# Substitutions in a nanobody designed against a DnaA N-terminal domain-containing protein

The target is a DnaA N-terminal domain-containing protein from Bacillaceae.

Target sequence: MSQIWTSVKERLREEMEKQSYKTWIENTLAAINEDDLIIYCDNEFQRDWLEKQYIDLIFHTVKVITGQTYEIYFEVKSKDSLIGSVDDMDTLRKKVTDLEKSMKALEERLRRLEGTGSSTH

Starting nanobody, numbered sequentially along the chain: EVQLVESGGGLVQAGGSLRLSCAASGFTVSSSSMGWYRQAPGKQRVVVASILSSGTTLYPDSVKGRFTISRDNAKNTVYLQMNSLKPEDTAVYYCAKPDSSTGKYTHWGQGTQVTVSS

In silico complex, binder last:
């Protein structure tokens, strides 16, 4: 677990209503890979809620604590993903690379669809 | 088009105060997160204050208690009040607005120089 995320959570504890912090933030873990901050949630509902309702607060809090801009991602916890990725750096590196490639491909497809959507009318 | 224009920079003695202004156009400041950043020569640009659309303000420890971000919605302007200035506060100060799709800051002003003499 990142020392940065511990510091960010402490700041979020000060900024959030107490019950909201306990409900949505307290049990989260995080990992940092270069410019990416990956926040691990217990379930899909928490992941989607954090991404929708708290991404702005989290983004800015991370920035004021670290002085750096991170790409923030929310994932659902898996005991194997946290433990396994520490024990096999080559596998983790490949998964991260594949995800980045997939994200770029999806962004390209979305950009093309937005452009072609305009031209079909 | 989003435009951000900073003003209010200058030369000030250590211990002094300055108030920076960021006049915004092309969007409503109250519906967006806004930030102040600074960049010293040879260093990367770092955040010194954020104000969220909710009104929540955030500061790094290096300026907390000395700097205050605020906004005047009627003037569509964001301010940075800087008190107890130190020579290490010397930098170009930038106002920033995030892109609507990502939350990352993508619109920057031209910057205003703040120089704090010892």
């Amino acid at each position: 677990m990142s020392q940065i995320w511990t510091s960010v959570k402490e700041r979020l504890r000060e900024e959030m209503e107490k019950q909201s912090y306990k409900t949505w933030i307290e049990n989260t873990l995080a990992a940092i890979n270069e410019d990416d901050l990956i926040i691990y949630c217990d379930n899909e509902f928490q992941r989607d809620w954090l991404e929708k309702q708290y991404i702005d607060l989290i983004f800015h809090t991370v920035k004021v604590i670290t002085g750096q801009t991170y790409e923030i991602y929310f994932e659902v916890k898996s005991k194997d993903s946290l433990i396994g990725s520490v024990d096999d750096m080559d596998t983790l590196r490949k998964k991260v690379t594949d995800l980045e490639k997939s994200m770029k491909a999806l962004e390209e497809r979305l950009r093309r669809l937005e452009g072609t959507g305009s031209s079909t009318h | 088009e989003v435009q951000l224009v900073e003003s209010g920079g200058g030369l000030v003695q250590a211990g002094g105060s300055l108030r920076l202004s960021c006049a915004a156009s092309g969007f409503t400041v109250s519906s967006s997160s806004m930030g102040w950043y600074r960049q010293a020569p040879g260093k990367q640009r770092v955040v010194v204050a954020s104000i969220l659309s909710s009104g929540t303000t955030l500061y790094p420890d290096s300026v907390k208690g000395r700097f205050t971000i605020s906004r005047d919605n009627a003037k569509n302007t964001v301010y940075l009040q800087m008190n107890s200035l130190k020579p290490e506060d010397t930098a170009v100060y930038y106002c920033a607005k995030p892109d609507s799709s990502t939350g990352k800051y993508t619109h920057w002003g031209q910057g205003t120089q703040v120089t704090v003499s010892s």

All structures are computer-generated, and the effects on binding are predicted from them rather than measured.

(1) S33E, in CDR1, is likely a setback relative to the starting design, which is the first template. The binder's Ser33 hydrogen-bonds to target Asp56 and lies against target His60, whereas the mutant cannot be placed reliably on the target. Glutamate would bring a longer, negatively charged side chain near an aspartate, so repulsion or crowding may be responsible. Ser33 stays.

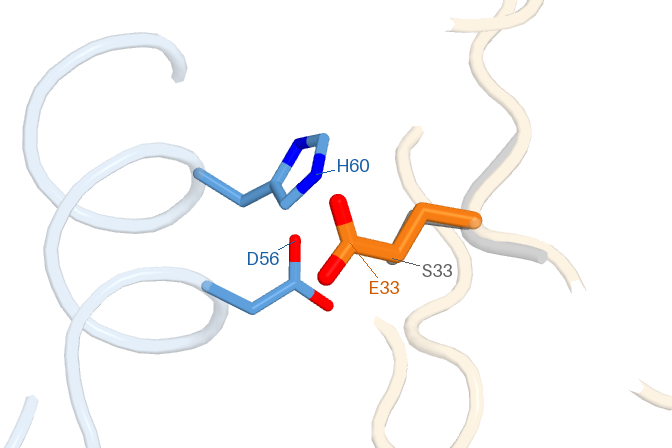
S33E overlaid on the template's pose, with the old side chain in gray, the new one in orange, and target Asp56 and His60 in blue. In every panel, a dashed line is a polar contact in that particular model; some don't hold up in repeat predictions, and the text doesn't count them.

(2) The predicted effect of S33A with L52S on binding is negative. Alanine lacks the hydroxyl that bonds to target Asp56, and serine removes most of the nonpolar surface that Leu52 of CDR2 sets against target Leu57 and His60. Either loss could matter, and the modelled complex is too uncertain to distinguish them. Neither substitution is kept.

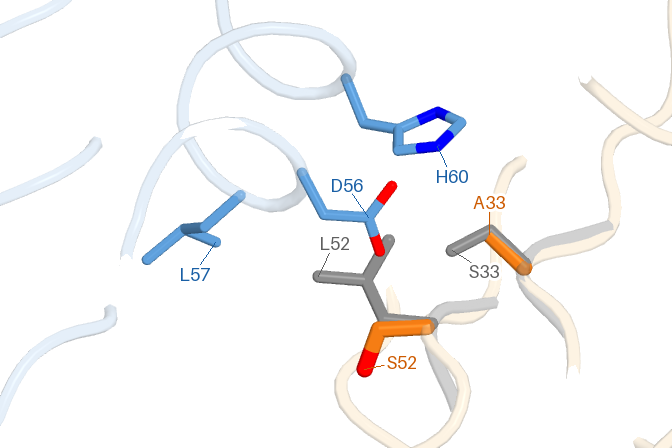
S33A and L52S overlaid on the template's pose, beside target Asp56, Leu57 and His60.

(3) S50A is predicted to make binding weaker. Ser50 of CDR2 rests against target His60, and with alanine there the binder finds no dependable orientation. Since only a hydroxyl is removed, a small polar group may be useful beside the histidine ring. The template is unchanged.

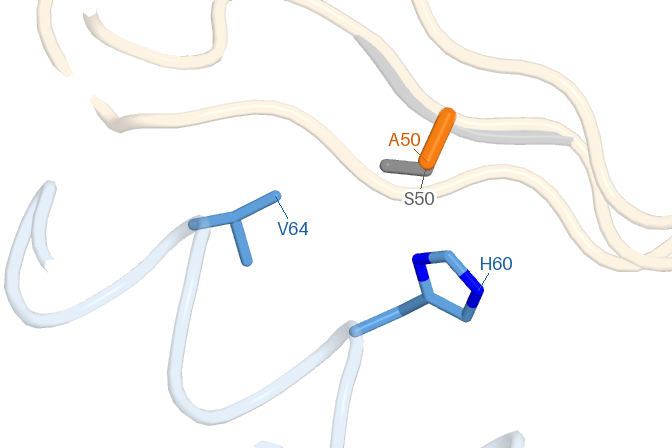
S50A superimposed on the template's pose, with target His60 and Val64.

(4) S33T is likely an improvement, and this mutant becomes the template. The binder's Thr33 still packs against target His60 but does not make serine's hydrogen bond to target Asp56. Elsewhere, binder Ser50 loses its packing against His60, and binder Lys104 loses its salt bridge to target Glu71. These losses do not explain the gain, although threonine's extra methyl group may fit the histidine more snugly.

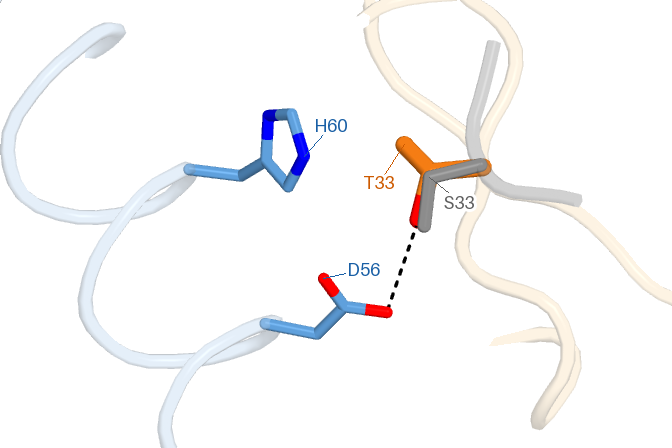
S33T beside target Asp56 and His60.

(5) The computed effect of Y59I with S101T is strongly negative. In the template, Tyr59 of CDR2 makes a backbone hydrogen bond to target Arg11, while Ser101 of CDR3 only grazes target Ile55, Asp56 and Phe59. The mutant yields no trustworthy complex. Both new side chains branch next to the backbone and might alter its local shape, but their effects cannot be separated. Both are discarded.

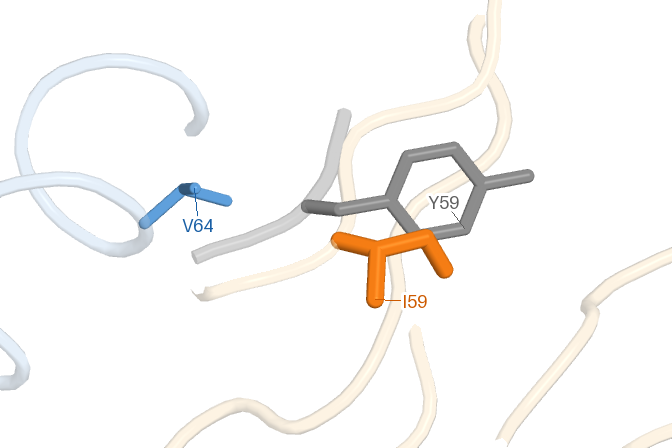
Y59I with target Val64.

(6) P98L is expected to make binding much weaker. Pro98 of CDR3 sits against target His60, and the leucine mutant has no well-defined binding mode. Leucine is bulkier and may not fit the space beside the histidine, so the template keeps proline.

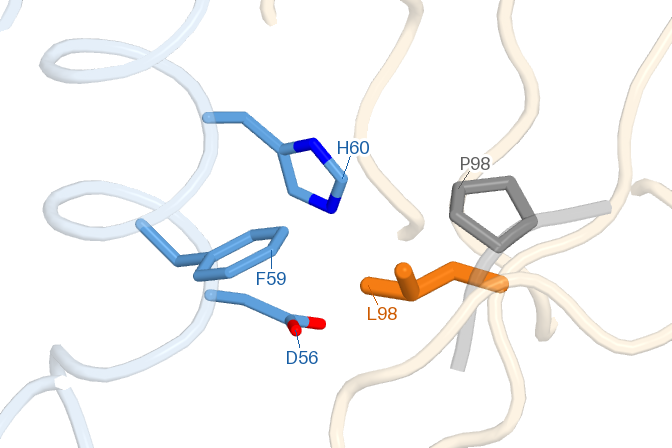
P98L overlaid on the template's pose, near target Asp56, Phe59 and His60.

(7) G103H is likely a wash. Gly103 of CDR3 has only marginal contact with target Phe59, whereas histidine packs against target Ile55, Asp56 and Phe59 and hydrogen-bonds to Asp56. Binder Tyr105 also gains packing and a hydrogen bond with target His60. The added contacts bring no clear predicted benefit, for reasons the structure leaves open, and the substitution is not adopted.

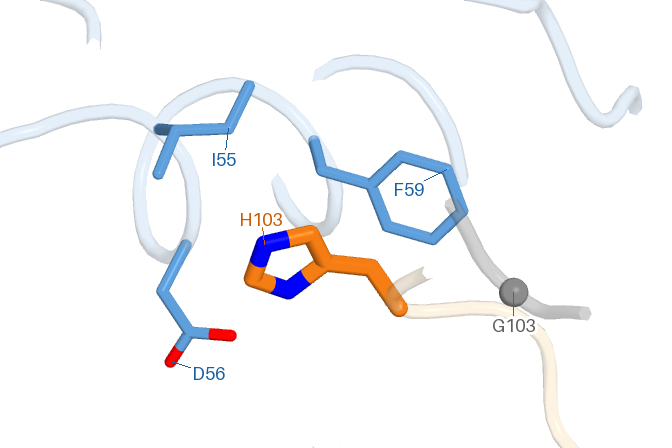
G103H with target Ile55, Asp56 and Phe59.

(8) The predicted effect of L58F with T102D is strongly negative. Leu58 of CDR2 lies against target Glu15, Leu57, His60 and Val64, while Thr102 of CDR3 only brushes target Phe59 and Thr69. The mutant's position on the target is uncertain. A rigid aromatic ring may be too large for the leucine's closely surrounded site, though the new charge at position 102 could also contribute. The template stands.

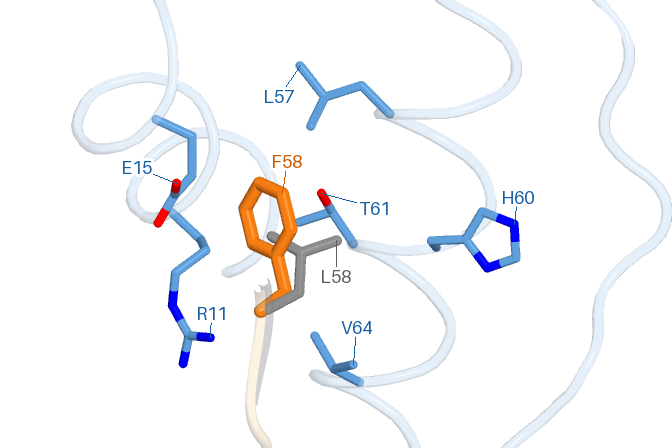
L58F overlaid on the template's pose, among target Arg11, Glu15, Leu57, His60, Thr61 and Val64.

(9) L52N is predicted to make binding much weaker and is dropped. Binder Leu52 covers target Leu57 and His60, and with asparagine no convincing complex emerges. Asparagine is close to leucine in size but polar, which suggests that this patch depends on hydrophobic contact.

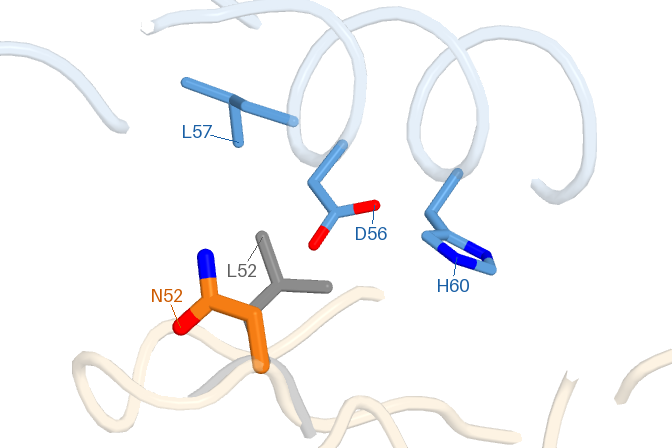
L52N superimposed on the template's pose, with target Asp56, Leu57 and His60.

(10) T33Q with T102V is likely a large setback. Binder Thr33 packs against target His60 and binder Thr102 lies at the fringe of target Phe59 and Thr69, but the mutant's contacts cannot be assigned with confidence. Valine preserves threonine's shape, whereas glutamine is longer, like the glutamate of mutant 1. Crowding at position 33 is therefore plausible, though not tested alone here. Neither substitution is retained.

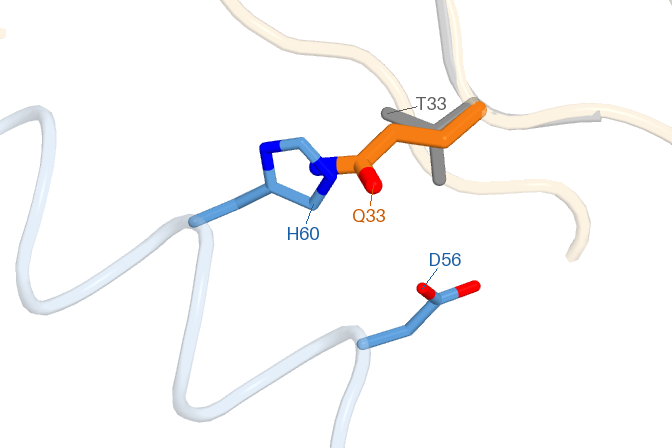
T33Q overlaid on the template's pose, beside target Asp56 and His60.

(11) The computed effect of P98A with K104D is strongly positive, and this mutant becomes the template. In CDR3, Lys104 has no persistent target contact, whereas Asp104 packs against target Phe59 and forms a salt bridge with target Lys63. Ala98 touches target His60 more lightly than proline does. Nearby, binder Gly103 gains a backbone hydrogen bond to His60, and binder Tyr105 settles against His60 and Lys63, while framework Tyr37 loses its packing against Lys63. The charge reversal suits the target lysine, and alanine may let the loop seat itself better, but the credit belongs to the pair.

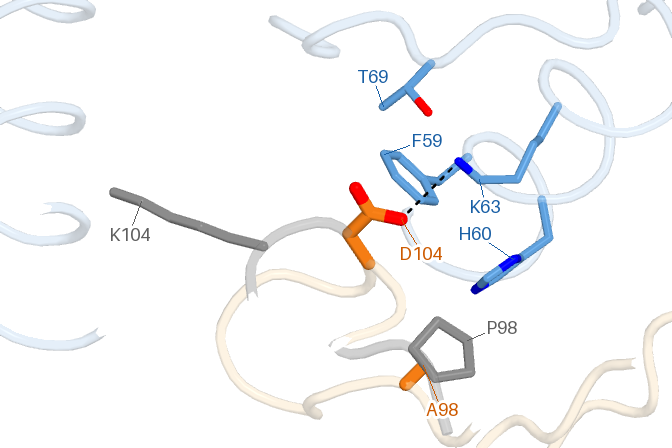
P98A and K104D, with the previous binder overlaid on the new pose, near target Phe59, His60, Lys63 and Thr69.

(12) Y59L with Y105W is expected to make binding much weaker. Binder Tyr59 bonds through its backbone to target Arg11, and binder Tyr105 rests on target His60 and Lys63. The mutant does not settle into a reliable pose. Tryptophan's larger ring may disturb the CDR3 packing, although a cost from Leu59 is not excluded. Both tyrosines stay.

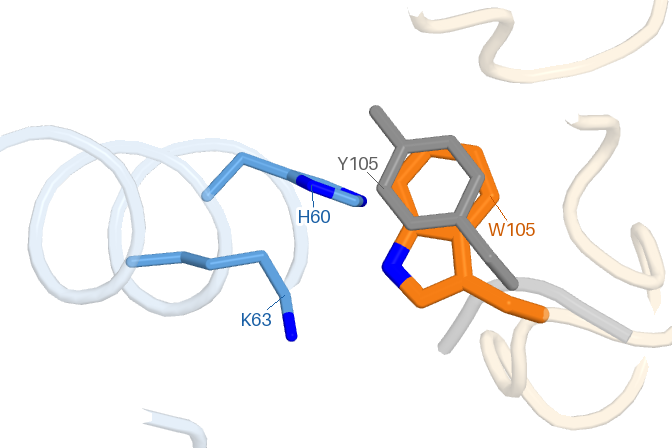
Y105W overlaid on the template's pose, with target His60 and Lys63.

(13) G103E with Y105D is likely a setback and is not carried forward. Binder Glu103 lacks glycine's backbone hydrogen bond to target His60 and only skims target Phe59, while binder Asp105 gives up the tyrosine's packing against target His60 and Lys63. Binder Asp104 also loses its packing against Phe59, and a hydrogen bond gained between binder Tyr37 and Lys63 does not compensate. Besides the loss of an aromatic ring, three consecutive acidic residues may repel one another and distort the loop.

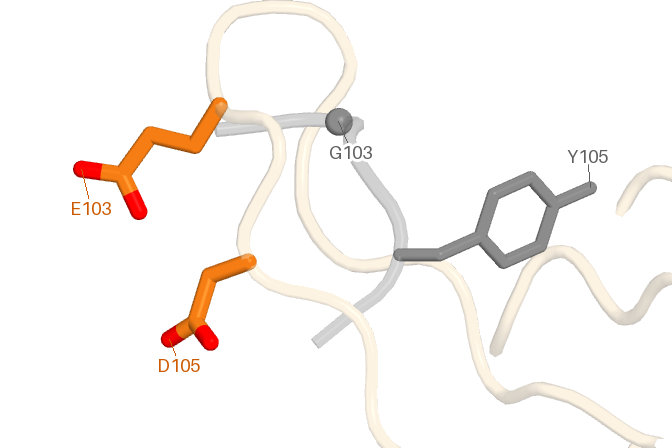
G103E and Y105D, with the previous binder overlaid on the new pose.

(14) The predicted effect of S50E with L58P is strongly negative. Binder Ser50 lightly touches target His60 and Val64, and binder Leu58 packs against both and against target Glu15. No credible arrangement is found for the mutant. Proline could disrupt the strand as well as remove the leucine's packing, and glutamate could force a charge into a tight space. The template is unchanged.

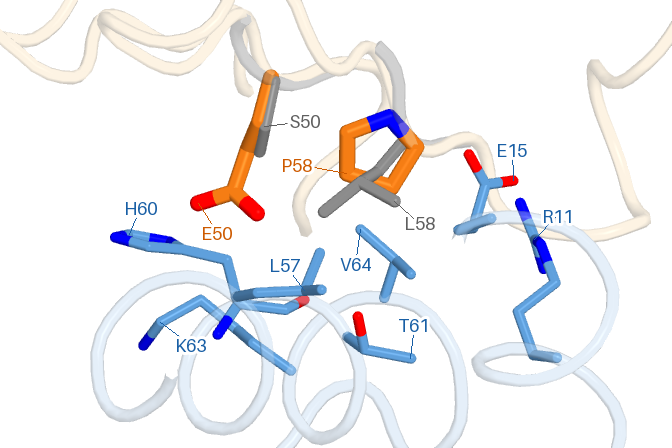
S50E and L58P overlaid on the template's pose, with target residues including Glu15, His60 and Val64.

(15) S50T is predicted to leave binding about the same. Binder Thr50 packs against target His60, where serine makes only glancing contact with His60 and target Val64. Together with S50A, this suggests that a small hydroxyl-bearing residue suits the site and that an extra methyl adds little. Ser50 is kept.

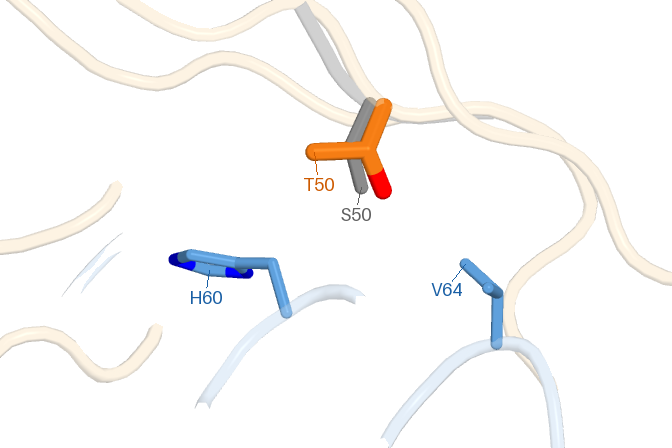
S50T beside target His60 and Val64.

(16) G103H, now made alongside Ala98 and Asp104, is likely an improvement and enters the template. Binder His103 keeps glycine's backbone hydrogen bond to target His60, and adds packing against target Ile55 and Phe59 and a hydrogen bond to target Asp56. Binder Thr33 also gains a hydrogen bond to Asp56. The same substitution is neutral in mutant 7, so its value appears to depend on the surrounding loop, which may now hold the ring in a more useful position.

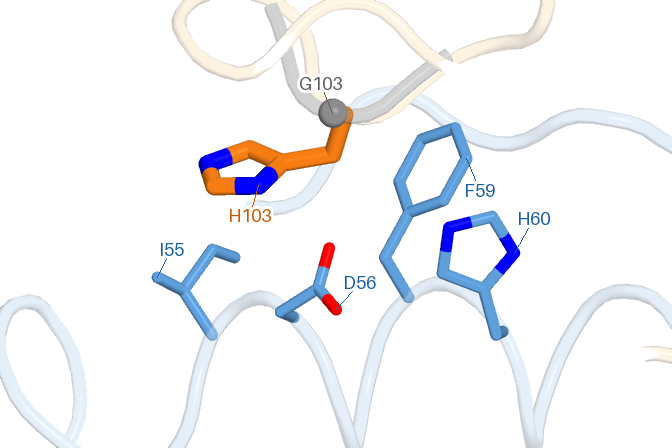
G103H with target Ile55, Asp56, Phe59 and His60.

(17) The computed effect of Y59V is neutral. Binder Val59 makes the same backbone hydrogen bond to target Arg11 as tyrosine, so that contact apparently needs no aromatic side chain. This hints that the accompanying substitutions matter in mutants 5 and 12, though isoleucine and leucine need not behave like valine. Tyr59 stays.

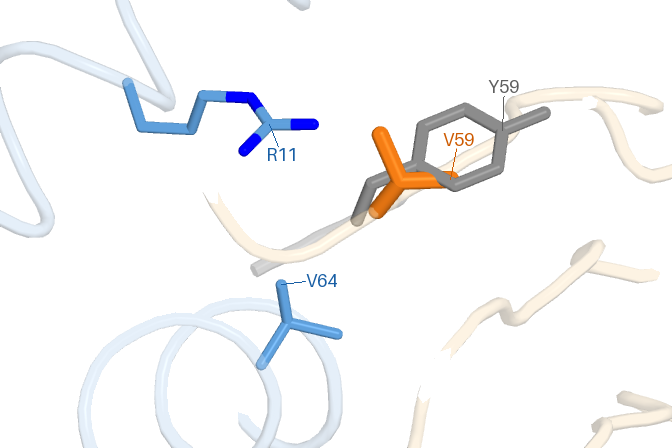
Y59V with target Arg11 and Val64.

(18) T56H with D104V is expected to make binding weaker. In CDR2, His56 turns threonine's faint contact with target Glu15 and Leu57 into packing against both and a hydrogen bond to Glu15, and binder Leu52 gains contact with target Asp56. However, binder Val104 loses the salt bridge to target Lys63 and only grazes target Phe59 and Thr69, while binder Tyr105 no longer packs against Lys63. The losses around the lysine probably outweigh the CDR2 gains, and the pair is discarded.

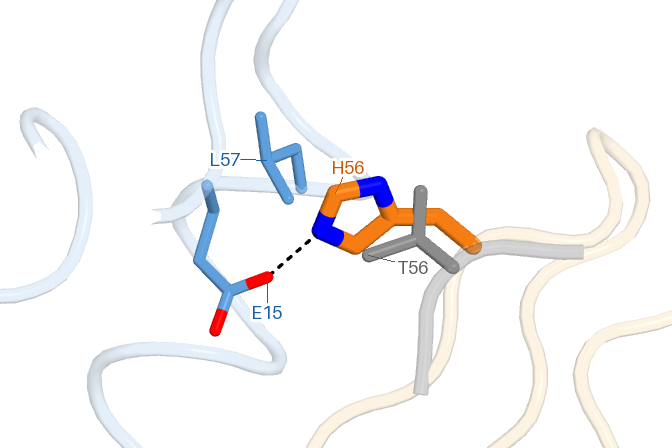
T56H beside target Glu15 and Leu57.

(19) Y59A with Y105L is likely a setback. Binder Ala59 preserves the backbone bond to target Arg11, but binder Leu105 scarcely reaches target Lys63, where tyrosine packs against both Lys63 and target His60. Binder Tyr37 regains packing against Lys63 without making up the difference. The missing ring at position 105 is the more probable cause, although it is not tested alone. The template is retained.

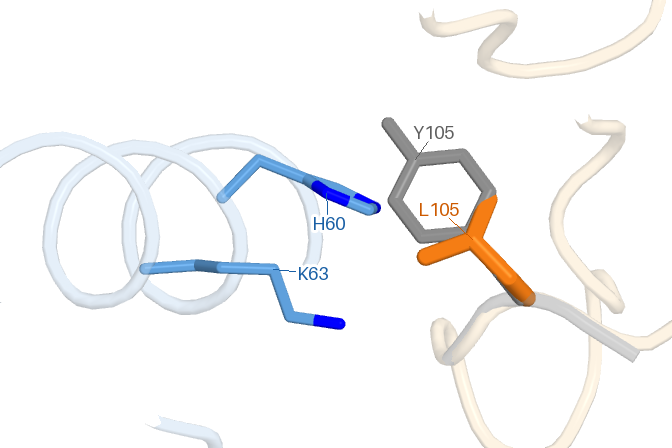
Y105L with target His60 and Lys63.

The best design is mutant 16, which carries S33T, P98A, G103H and K104D. It is predicted to bind far better than the starting nanobody, and its interface is modelled with confidence.

Final sequence: EVQLVESGGGLVQAGGSLRLSCAASGFTVSSSTMGWYRQAPGKQRVVVASILSSGTTLYPDSVKGRFTISRDNAKNTVYLQMNSLKPEDTAVYYCAKADSSTHDYTHWGQGTQVTVSS

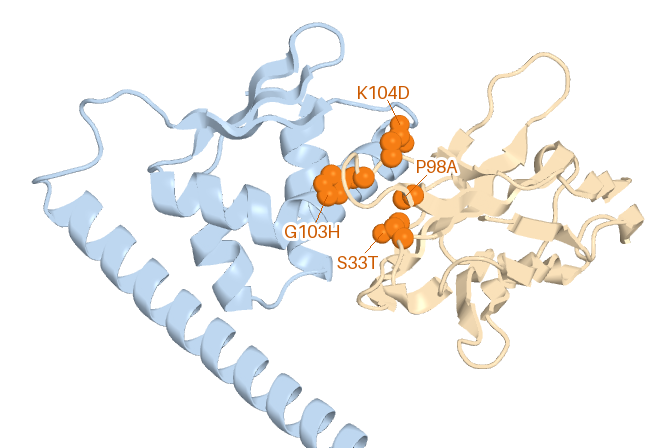
The final complex, with the target in pale blue, the binder in pale orange and the side chains that differ from the start as orange spheres.

The predictions favor a binder that surrounds His60 on the target's helical surface with closely fitting side chains. These are threonine at binder position 33, which can also bond to target Asp56, serine or threonine at 50, and leucines at 52 and 58, which extend the hydrophobic contact to target Leu57 and Val64. Framework Val47 and Pro60 add packing against Val64, and framework Asp61 and Lys64 form salt bridges with target Arg11 and Glu14, respectively, although none of these four is varied. Binder position 59 bonds through its backbone and accepts valine as well as tyrosine.

In CDR3, the predictions favor alanine at 98 together with aspartate at 104, facing target Lys63. In that setting, histidine at 103 usefully engages target Ile55, Asp56 and Phe59, and tyrosine at 105 covers target His60 and Lys63. Single substitutions argue against glutamate at binder position 33, alanine at 50, asparagine at 52 and leucine at 98. Paired substitutions argue, less directly, against replacing the binder's Leu58, Asp104 or Tyr105, even when new contacts appear elsewhere.